# Shaping an antibody Fv against a bacterial aspartyl-tRNA synthetase

The starting design is an antibody Fv whose heavy (VH) and light (VL) variable domains sit against helices and a neighbouring loop of the target, with VH supplying most of the interface. The target is a bacterial aspartyl-tRNA synthetase, though the sequence may cover only one domain. All structures and binding effects here are computed, not measured.

Target sequence: MQIILNQTERDILFRQDPTTRHDGGYQSFLIHLQKNTNRATGDLTLTMQDLEKIPRYAFDYGNGGWEGRLKNIFQRHLGLRLGRE

Starting design: VH: DVQLQESGPSLVKPSQTLSLTCSVTGDSKRSNIWSWIRKFPGNRLEYMGYVLRSGVTDYNPSLKSRISITRDTSKNQYYLDLNSVTTEDTATYYCANSSLAYWGQGTLVTVSA VL: DIVLTQSPATLSVTPGNSVSLSCRASQSVGSNLHWYQQKSHESPRLLIKAASTLQSGIPSRFSGSGSGTDFTLSINSVETEDFGMYFCQQSQYFPVTFGGGTKLEIK

Backbone model:
């Protein structure tokens, strides 16, 4: 699935420090998304695993910081439940 | 557990639209991707596309503008429409959840004059 | 599209023996390769997800290994219920693609 992130969405995605990619599954996932994003144009191709992971990391681990950040990046593209209901 | 069941006609004439329904029961709220897959004679599997519960879609380029996947979340049903069918669209059609862990039973659709 | 090549096309085995099935991807799919069993007149059954993770409810005699382009499904001590078709499937690139299958049959 191809989407185009606006500048605000890109800024939030790229705020994650790439050196944190080994800190946990969430950080590794954000760095993976950075690598697949053209920062200049906002082009991002989401895999089916990405589409499954986005709502899972947002809602299933009980982490409000993760929920807030993923909503701020993806809500315009996937809706309020990030592709769920 | 999630349960899926395909329904629709078993015979479609060439040039017509193939229309199928996937009815989903059980715990479906955690799944966000609903897929259609088909199996041709000779055991070749082709992924057709998906719809998110939100209504966002993505389709196999091989099917281009012939395919439409839609949903009715109030009925927990997901629909496949394949336009302008030919005999090469004869296959068993499956719906599946996001991880492709749960599949419907499959429905054989024959395209014949 | 990513081509998944499965070998052998047919594998004959006596129950109690162990087998390995190969899946090779035309380019790296990381660990996003999955294995399915399909018996006659049944839908596909997920066995292994993400190259090596055993799906809940699948017997421990099934295991998966590999990453990148080369993947293996192993069945330790094949049972009569294991005969049928086996497919690999990649989910790294869209569209999702499947291998051509390996038929596991009684020798």
């Amino acid at each position: 699935m191809q989407i185009i992130l606006n500048q605000t969405e890109r800024d939030i995605l790229f705020r994650q420090d790439p050196t944190t990619r080994h800190d946990g599954g969430y950080q590794s996932f954000l760095i993976h998304l950075q690598k697949n994003t053209n920062r200049a144009t906002g082009d991002l191709t989401l895999t089916m695993q990405d589409l499954e992971k986005i709502p899972r990391y947002a809602f299933d681990y009980g982490n409000g910081g993760w929920e807030g950040r993923l909503k701020n990046i993806f809500q315009r593209h996937l809706g309020l439940r990030l592709g769920r209901e | 557990d999630v349960q899926l069941q395909e329904s629709g006609p078993s015979l479609v004439k060439p040039s017509q639209t193939l229309s199928l329904t996937c009815s989903v029961t059980g715990d479906s709220k955690r799944s966000n991707i609903w897929s259609w897959i088909r199996k041709f004679p000779g055991n070749r599997l082709e992924y057709m596309g998906y719809v998110l519960r939100s209504g966002v879609t993505d389709y196999n380029p091989s099917l281009k503008s012939r395919i439409s996947i839609t949903r009715d979340t109030s009925k927990n049903q997901y629909y496949l429409d394949l336009n302008s069918v030919t005999t090469e669209d004869t296959a068993t059609y499956y719906c599946a959840n996001s991880s492709l862990a749960y599949w419907g039973q499959g429905t054989l659709v024959t395209v014949s004059a | 599209d990513i081509v998944l090549t499965q070998s052998p096309a047919t594998l004959s085995v006596t129950p109690g023996n162990s087998v390995s099935l190969s899946c090779r991807a035309s380019q790296s799919v990381g660990s996003n390769l999955h294995w399915y069993q399909q018996k006659s007149h049944e839908s596909p059954r997920l066995l292994i997800k993400a190259a090596s993770t055993l799906q809940s409810g699948i017997p421990s005699r099934f295991s998966g290994s590999g990453s990148g382009t080369d993947f293996t499904l192993s069945i330790n001590s094949v049972e009569t219920e294991d005969f049928g078709m086996y497919f690999c499937q990649q989910s790294q690139y869209f569209p999702v693609t499947f291998g051509g299958g390996t038929k596991l049959e009684i020798k």

Residues are numbered sequentially along each chain, not by an antibody scheme. VH I33, Y47 and Y50 gather around the target's M48, with I33 and Y50 also reaching target L51. VH K29, N32, L52 and R53 line the target's G83–E85 loop, while VH V56 and D58 meet target M1. VL N32 and S91 hydrogen-bond to target Q49.

Each mutant is built on, and compared with, the best design so far, called the baseline.

## 1. VH Y50→V

VH Y50, in CDR-H2, rests against target M48 and L51. With valine in its place, predicted binding is far weaker, and the baseline stays. The mutant cannot be placed reliably on the target, but a plausible reason is that valine is too short to cover the hydrophobic surface the ring spans.

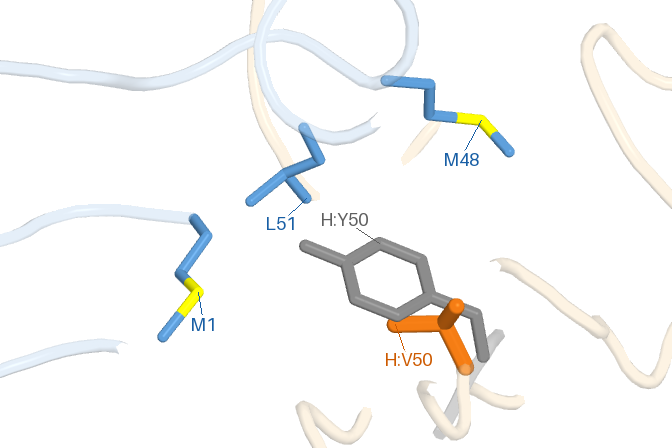
VH Y50→V, with the old side chain in gray, the new one in orange, and target M1, M48 and L51 in blue. Dashes in these pictures mark polar contacts in a single prediction; the text follows the consensus of the predictions, so the two can differ.

## 2. VH L52→F, VH S98→N and VL N32→G

VH L52 lies against target G83, VH S98 in CDR-H3 grazes target M48, and VL N32 in CDR-L1 hydrogen-bonds to target Q49. The mutant ranks far worse and is dropped. Its binding geometry is uncertain. Crowding from the larger VH side chains is possible, but no single replacement can be blamed.

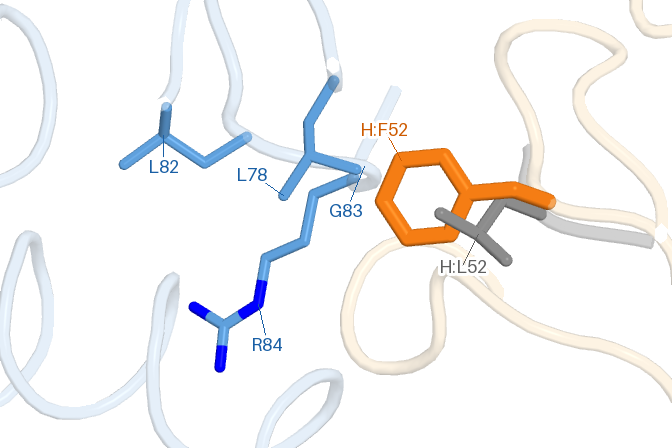
VH L52→F, laid onto the earlier design's pose, near target L78, L82, G83 and R84.

## 3. VH I33→A, R53→E and S54→G

VH I33 touches target M48 and L51. VH R53 pairs its backbone with target G83 and leans on R84 and E85, while VH S54 only brushes target L78, G83 and R84.

Predicted affinity falls, so the baseline is unchanged. No dependable pose emerges. Alanine offers less hydrophobic surface, glutamate could repel target E85, and glycine could loosen the loop, but these effects cannot be separated here.

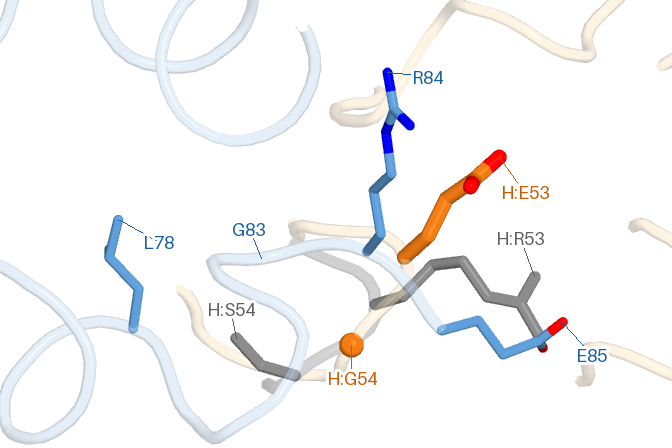
VH R53→E and S54→G beside target L78, G83, R84 and E85.

## 4. VH N32→W, VH S54→L and VL S91→P

VH N32, in CDR-H1, hydrogen-bonds to the backbone of target L51 and touches R84. VH S54 skims target L78, G83 and R84, and VL S91 in CDR-L3 hydrogen-bonds to target Q49.

Together the replacements are predicted to destabilize the complex severely, and none is kept. With the pose unresolved, the reason is a guess: all three trade away small polar side chains, for either bulk or a constrained backbone.

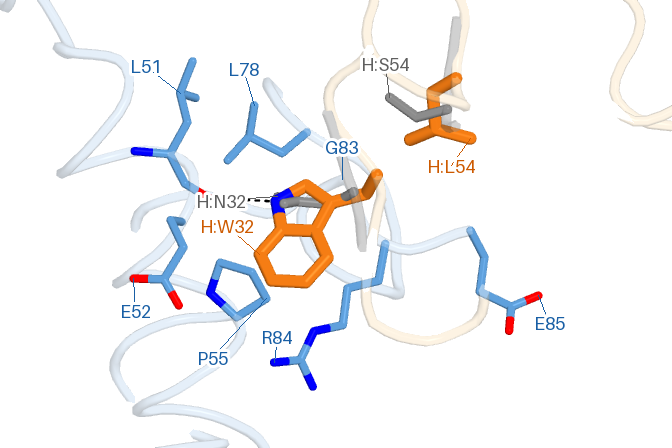
VH N32→W and S54→L with target L51, E52, P55, L78 and the G83–E85 loop.

## 5. VH N32→H

This time the asparagine that meets target R84 and the L51 backbone changes alone. Predicted binding is stronger, and the mutant becomes the baseline.

Histidine preserves both interactions and extends to target E52, P55 and G83. Elsewhere, VH Y50 picks up target M1 and VH I33 loses target M48. The imidazole probably suits this spot because it can still hydrogen-bond while its flat face fills the space between helix and loop.

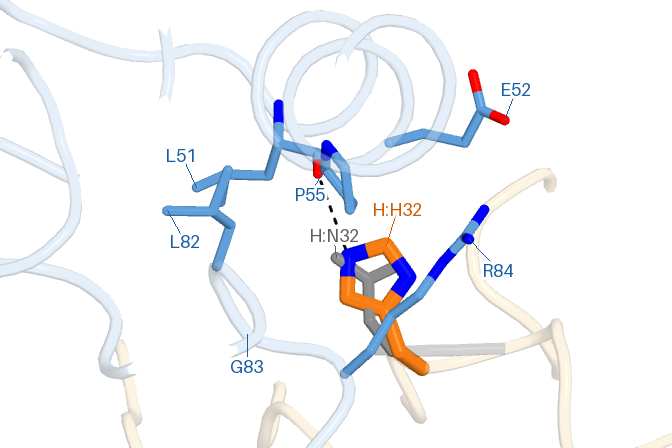
VH N32→H among target L51, E52, P55, G83 and R84.

## 6. VH Y50→F

VH Y50 now touches target M1, M48 and L51, and phenylalanine removes only its hydroxyl. Predicted affinity is essentially unchanged, so the baseline keeps tyrosine.

Phenylalanine meets the same residues, and VH D58 settles against target M1. Read alongside the valine mutant, this suggests that the ring matters and the hydroxyl is dispensable.

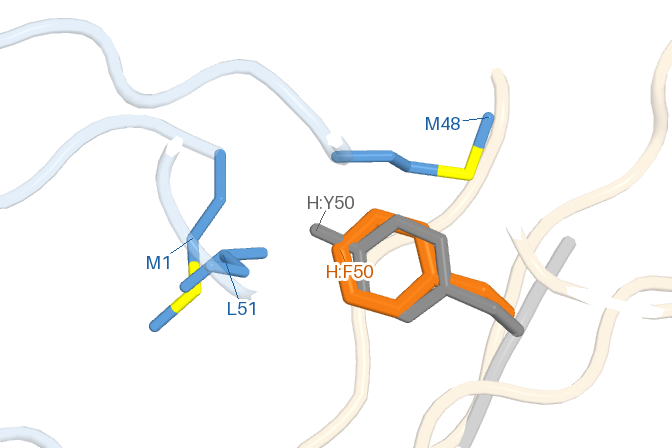
VH Y50→F with target M1, M48 and L51.

## 7. VL V96→L

VL V96, in CDR-L3, only just reaches target M48. The leucine mutant ranks better and is carried forward.

The longer side chain makes firm contact with that methionine. Enclosing it more fully seems to outweigh the loss of VH Y50's contact with target M1 and of a salt bridge between VH R53 and target E85.

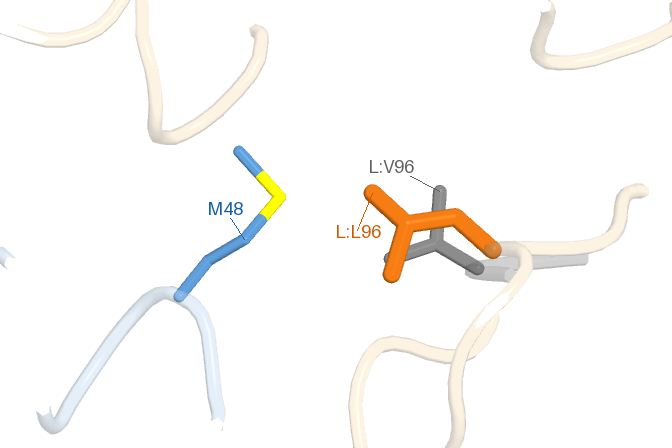
VL V96→L next to target M48.

## 8. VH H32→G and S54→N

VH H32 bonds to the target's L51 backbone and touches E52, P55, G83 and R84. VH S54 lies against target G83, joined by a backbone hydrogen bond. Predicted affinity falls sharply, and the baseline stands.

Glycine holds no lasting contact. Asparagine keeps the G83 interactions and bonds to the target's L78 backbone, and VH R53 and T73 engage target E85, but other contacts with target M48, Q49 and R84 disappear. Losing the histidine ring is the likelier cause, although the pair does not isolate it.

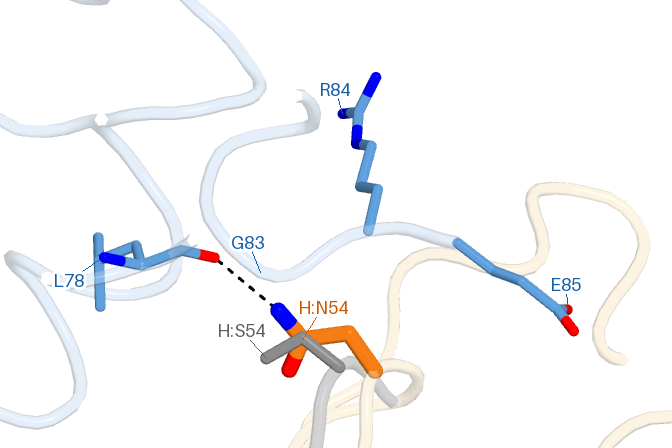
VH S54→N beside target L78, G83, R84 and E85.

## 9. VH W34→F and VL Y93→Q

Neither VH W34 in CDR-H1 nor VL Y93 in CDR-L3 is in steady contact with the target. The mutant ranks about the same and is not adopted. The new side chains also stay clear of the target, which fits the neutral result.

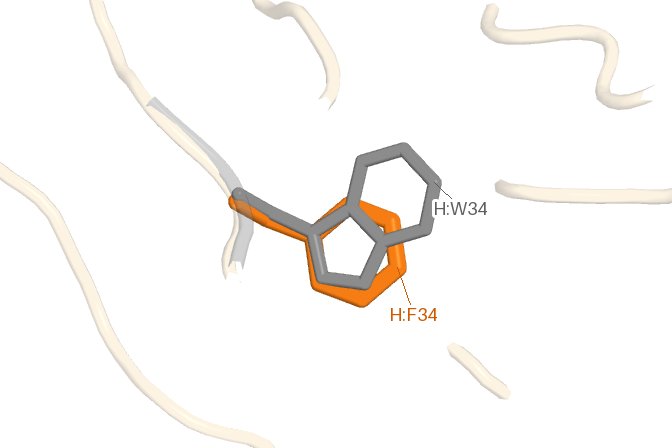
VH W34→F, with no target residue close enough to draw.

## 10. VH S35→L, VH Y50→F and VL S31→N

VH S35, in CDR-H1, grazes target M48, VH Y50 covers target M48 and L51, and VL S31 has no regular partner. This combination is predicted to stabilize the complex, and all three replacements enter the baseline.

VH L35 now presses against target M48, as do VH I33 and S98. VH F50 reaches target M1 as well as M48 and L51, while VL N31 stays off the interface. There are costs: VH Y47 leaves target M48, hydrogen bonds involving backbone are lost from VH D58 to target M1 and from VL S91 to target Q49, and VH R30 nears the like-charged target R84. Better burial of M48 is an appealing explanation, but this mutant alone cannot assign credit.

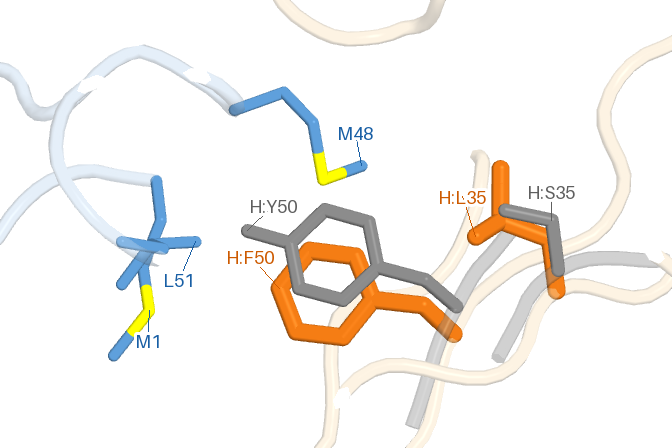
VH Y50→F and S35→L with target M1, M48 and L51.

## 11. VL N32→S and Y93→Q

By now VL N32 makes only glancing contact with target Q49, and VL Y93 still has no steady partner. Predicted affinity rises, and both replacements are kept.

Neither new residue engages the target consistently. VH D58 gains contact with target M1, while VH H32 and I33 lose touch with target E52. These shifts do not clearly explain the gain.

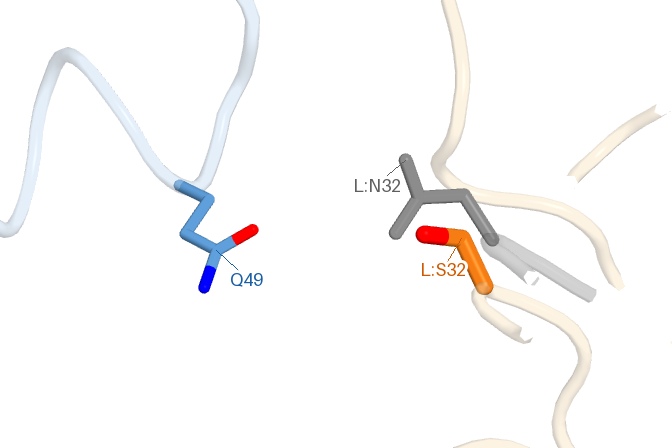
VL N32→S near target Q49.

## 12. VH T57→S

VH T57 sits in CDR-H2 without a lasting target contact. With serine, predicted binding is stronger, giving a new baseline. Serine has no such contact either, so the interface offers no explanation; a subtle effect on loop shape is one possibility.

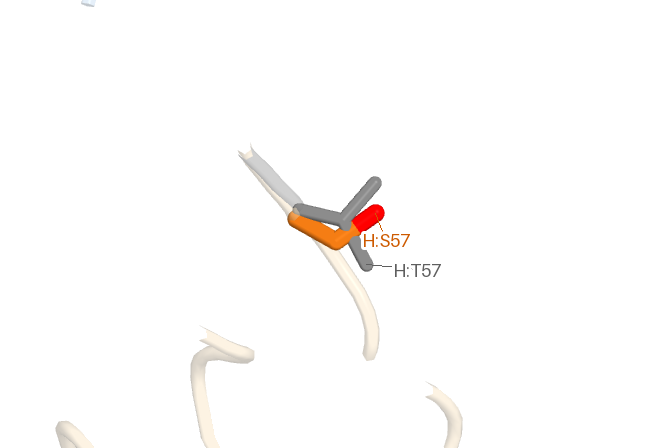
VH T57→S, with no target residue near enough to show.

## 13. VL F94→Y

VL F94, in CDR-L3, lies across target T47, M48 and L51. Adding a hydroxyl makes the mutant rank far worse, and phenylalanine stays.

Tyrosine touches target T45, T47 and M48 and hydrogen-bonds to the backbone of L46 and M48, but no longer reaches L51. VH F50 trades target M1 for M48, and VH V56 loses target L78. Satisfying the hydroxyl may pull the ring out of its hydrophobic seat. New hydrogen bonds do not guarantee a better prediction.

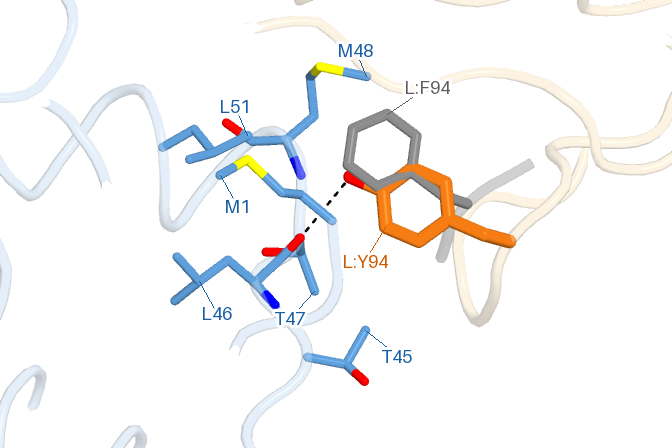
VL F94→Y with target T45, L46, T47, M48 and L51.

## 14. VH S54→G

In this baseline, VH S54 hydrogen-bonds to the backbone of target L78, rests against G83 and pairs with its backbone. Predicted binding is weaker with glycine, so serine remains.

Of those interactions, only the backbone pairing survives. VH V56 also loses target L78, and VH R30 no longer nestles against target D60 and R84. The serine side chain probably helps pin CDR-H2 to the target, whereas glycine leaves it more mobile.

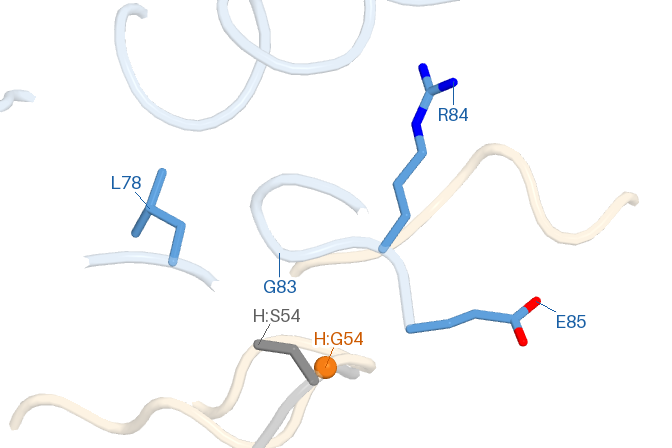
VH S54→G beside target L78, G83, R84 and E85.

## 15. VH V56→F

VH V56, in CDR-H2, fits against target M1 and L78. Phenylalanine is predicted to destabilize the complex greatly and is not retained.

The ring gives up both partners and merely brushes target H77. VH S54 loses its bond to the target's L78 backbone, although VH H32 regains target E52. The space appears to suit a compact hydrophobic group and to be too tight for a ring.

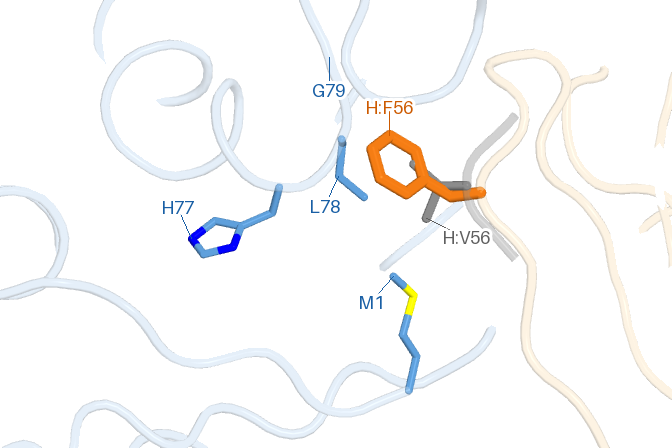
VH V56→F near target M1, H77, L78 and G79.

## 16. VH I33→V

VH I33, in CDR-H1, contacts target M48 and L51, and valine is one carbon smaller. Predicted affinity falls steeply, leaving the baseline in place.

Valine keeps M48 but misses L51, and VH R30 loses its close fit with target D60 and R84. Isoleucine's extra reach seems important, which is also consistent with the earlier combination that put alanine here.

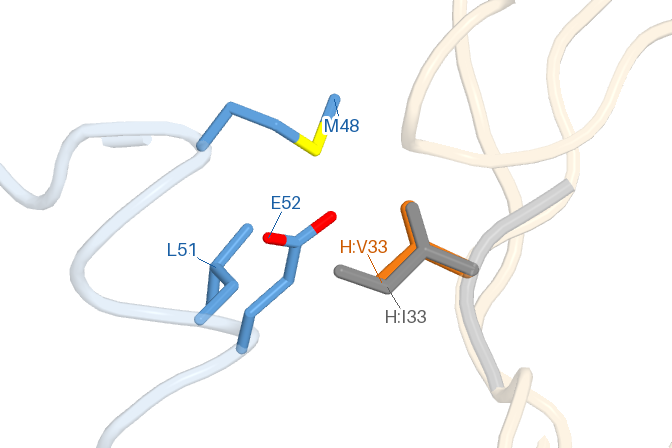
VH I33→V with target M48, L51 and E52.

## 17. VH L35→S

VH L35 sits against target M48, and this replacement restores the starting serine. Predicted binding is much weaker, so leucine stays.

Serine hardly reaches the methionine. VL F94 loses target T47 and L51, and VH V56 loses target L78; new contacts from VH H32, F50 and D58 evidently do not compensate. This reversal isolates one replacement from mutant 10 and shows that leucine matters in the present background, probably by filling the pocket around target M48.

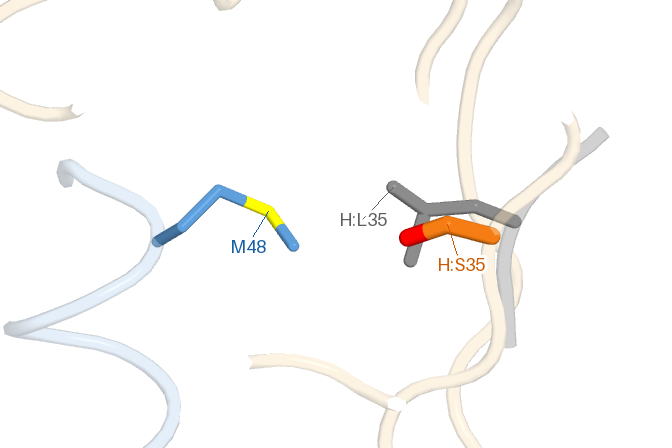
VH L35→S next to target M48.

## The final design

The best design overall is mutant 12, which ranks far better than the start and has a confidently predicted interface. It carries VH N32→H, S35→L, Y50→F and T57→S, together with VL S31→N, N32→S, Y93→Q and V96→L.

Final design: VH: DVQLQESGPSLVKPSQTLSLTCSVTGDSKRSHIWLWIRKFPGNRLEYMGFVLRSGVSDYNPSLKSRISITRDTSKNQYYLDLNSVTTEDTATYYCANSSLAYWGQGTLVTVSA VL: DIVLTQSPATLSVTPGNSVSLSCRASQSVGNSLHWYQQKSHESPRLLIKAASTLQSGIPSRFSGSGSGTDFTLSINSVETEDFGMYFCQQSQQFPLTFGGGTKLEIK

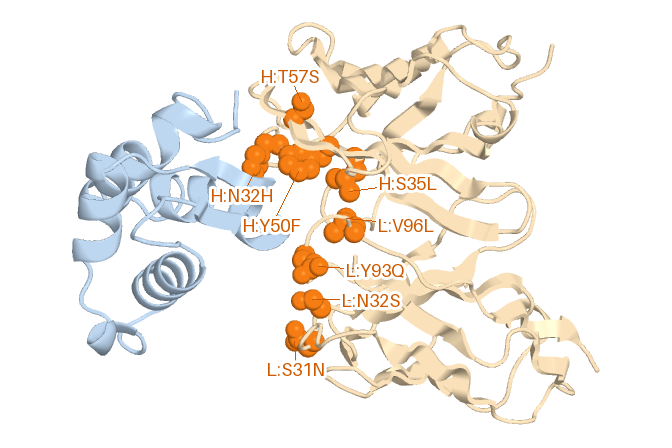
The final complex, with the target in pale blue, the binder in pale orange and side chains that differ from the start as orange spheres.

## What this target wants from a binder

The predictions favor a close-fitting hydrophobic enclosure for target M48 and L51. That means leucine at VH 35 and VL 96, isoleucine at VH 33, phenylalanine at VL 94, and either phenylalanine or tyrosine at VH 50.

Around that core, they favor hydrogen bonds to the target's backbone from residues that also fit its shape. VH H32 bonds to target L51 while reaching the G83–R84 loop, VH S54 bonds to target L78, and the backbones of VH R53 and S54 pair with target G83. Compact VH V56 suits the space by target M1 and L78. At the edges, VL S91 bonds to target Q49 and VH R30 forms a salt bridge with target D60, though neither is tested alone.

The predictions argue against shrinking VH 33, 35 or 50, putting glycine at VH 54, forcing a ring into VH 56, or adding a hydroxyl to VL F94. Glycine and tryptophan at VH 32 also look unfavorable, though they appear only in combinations. Added size is favored where it closes a gap while preserving the fit around target M48 and L51.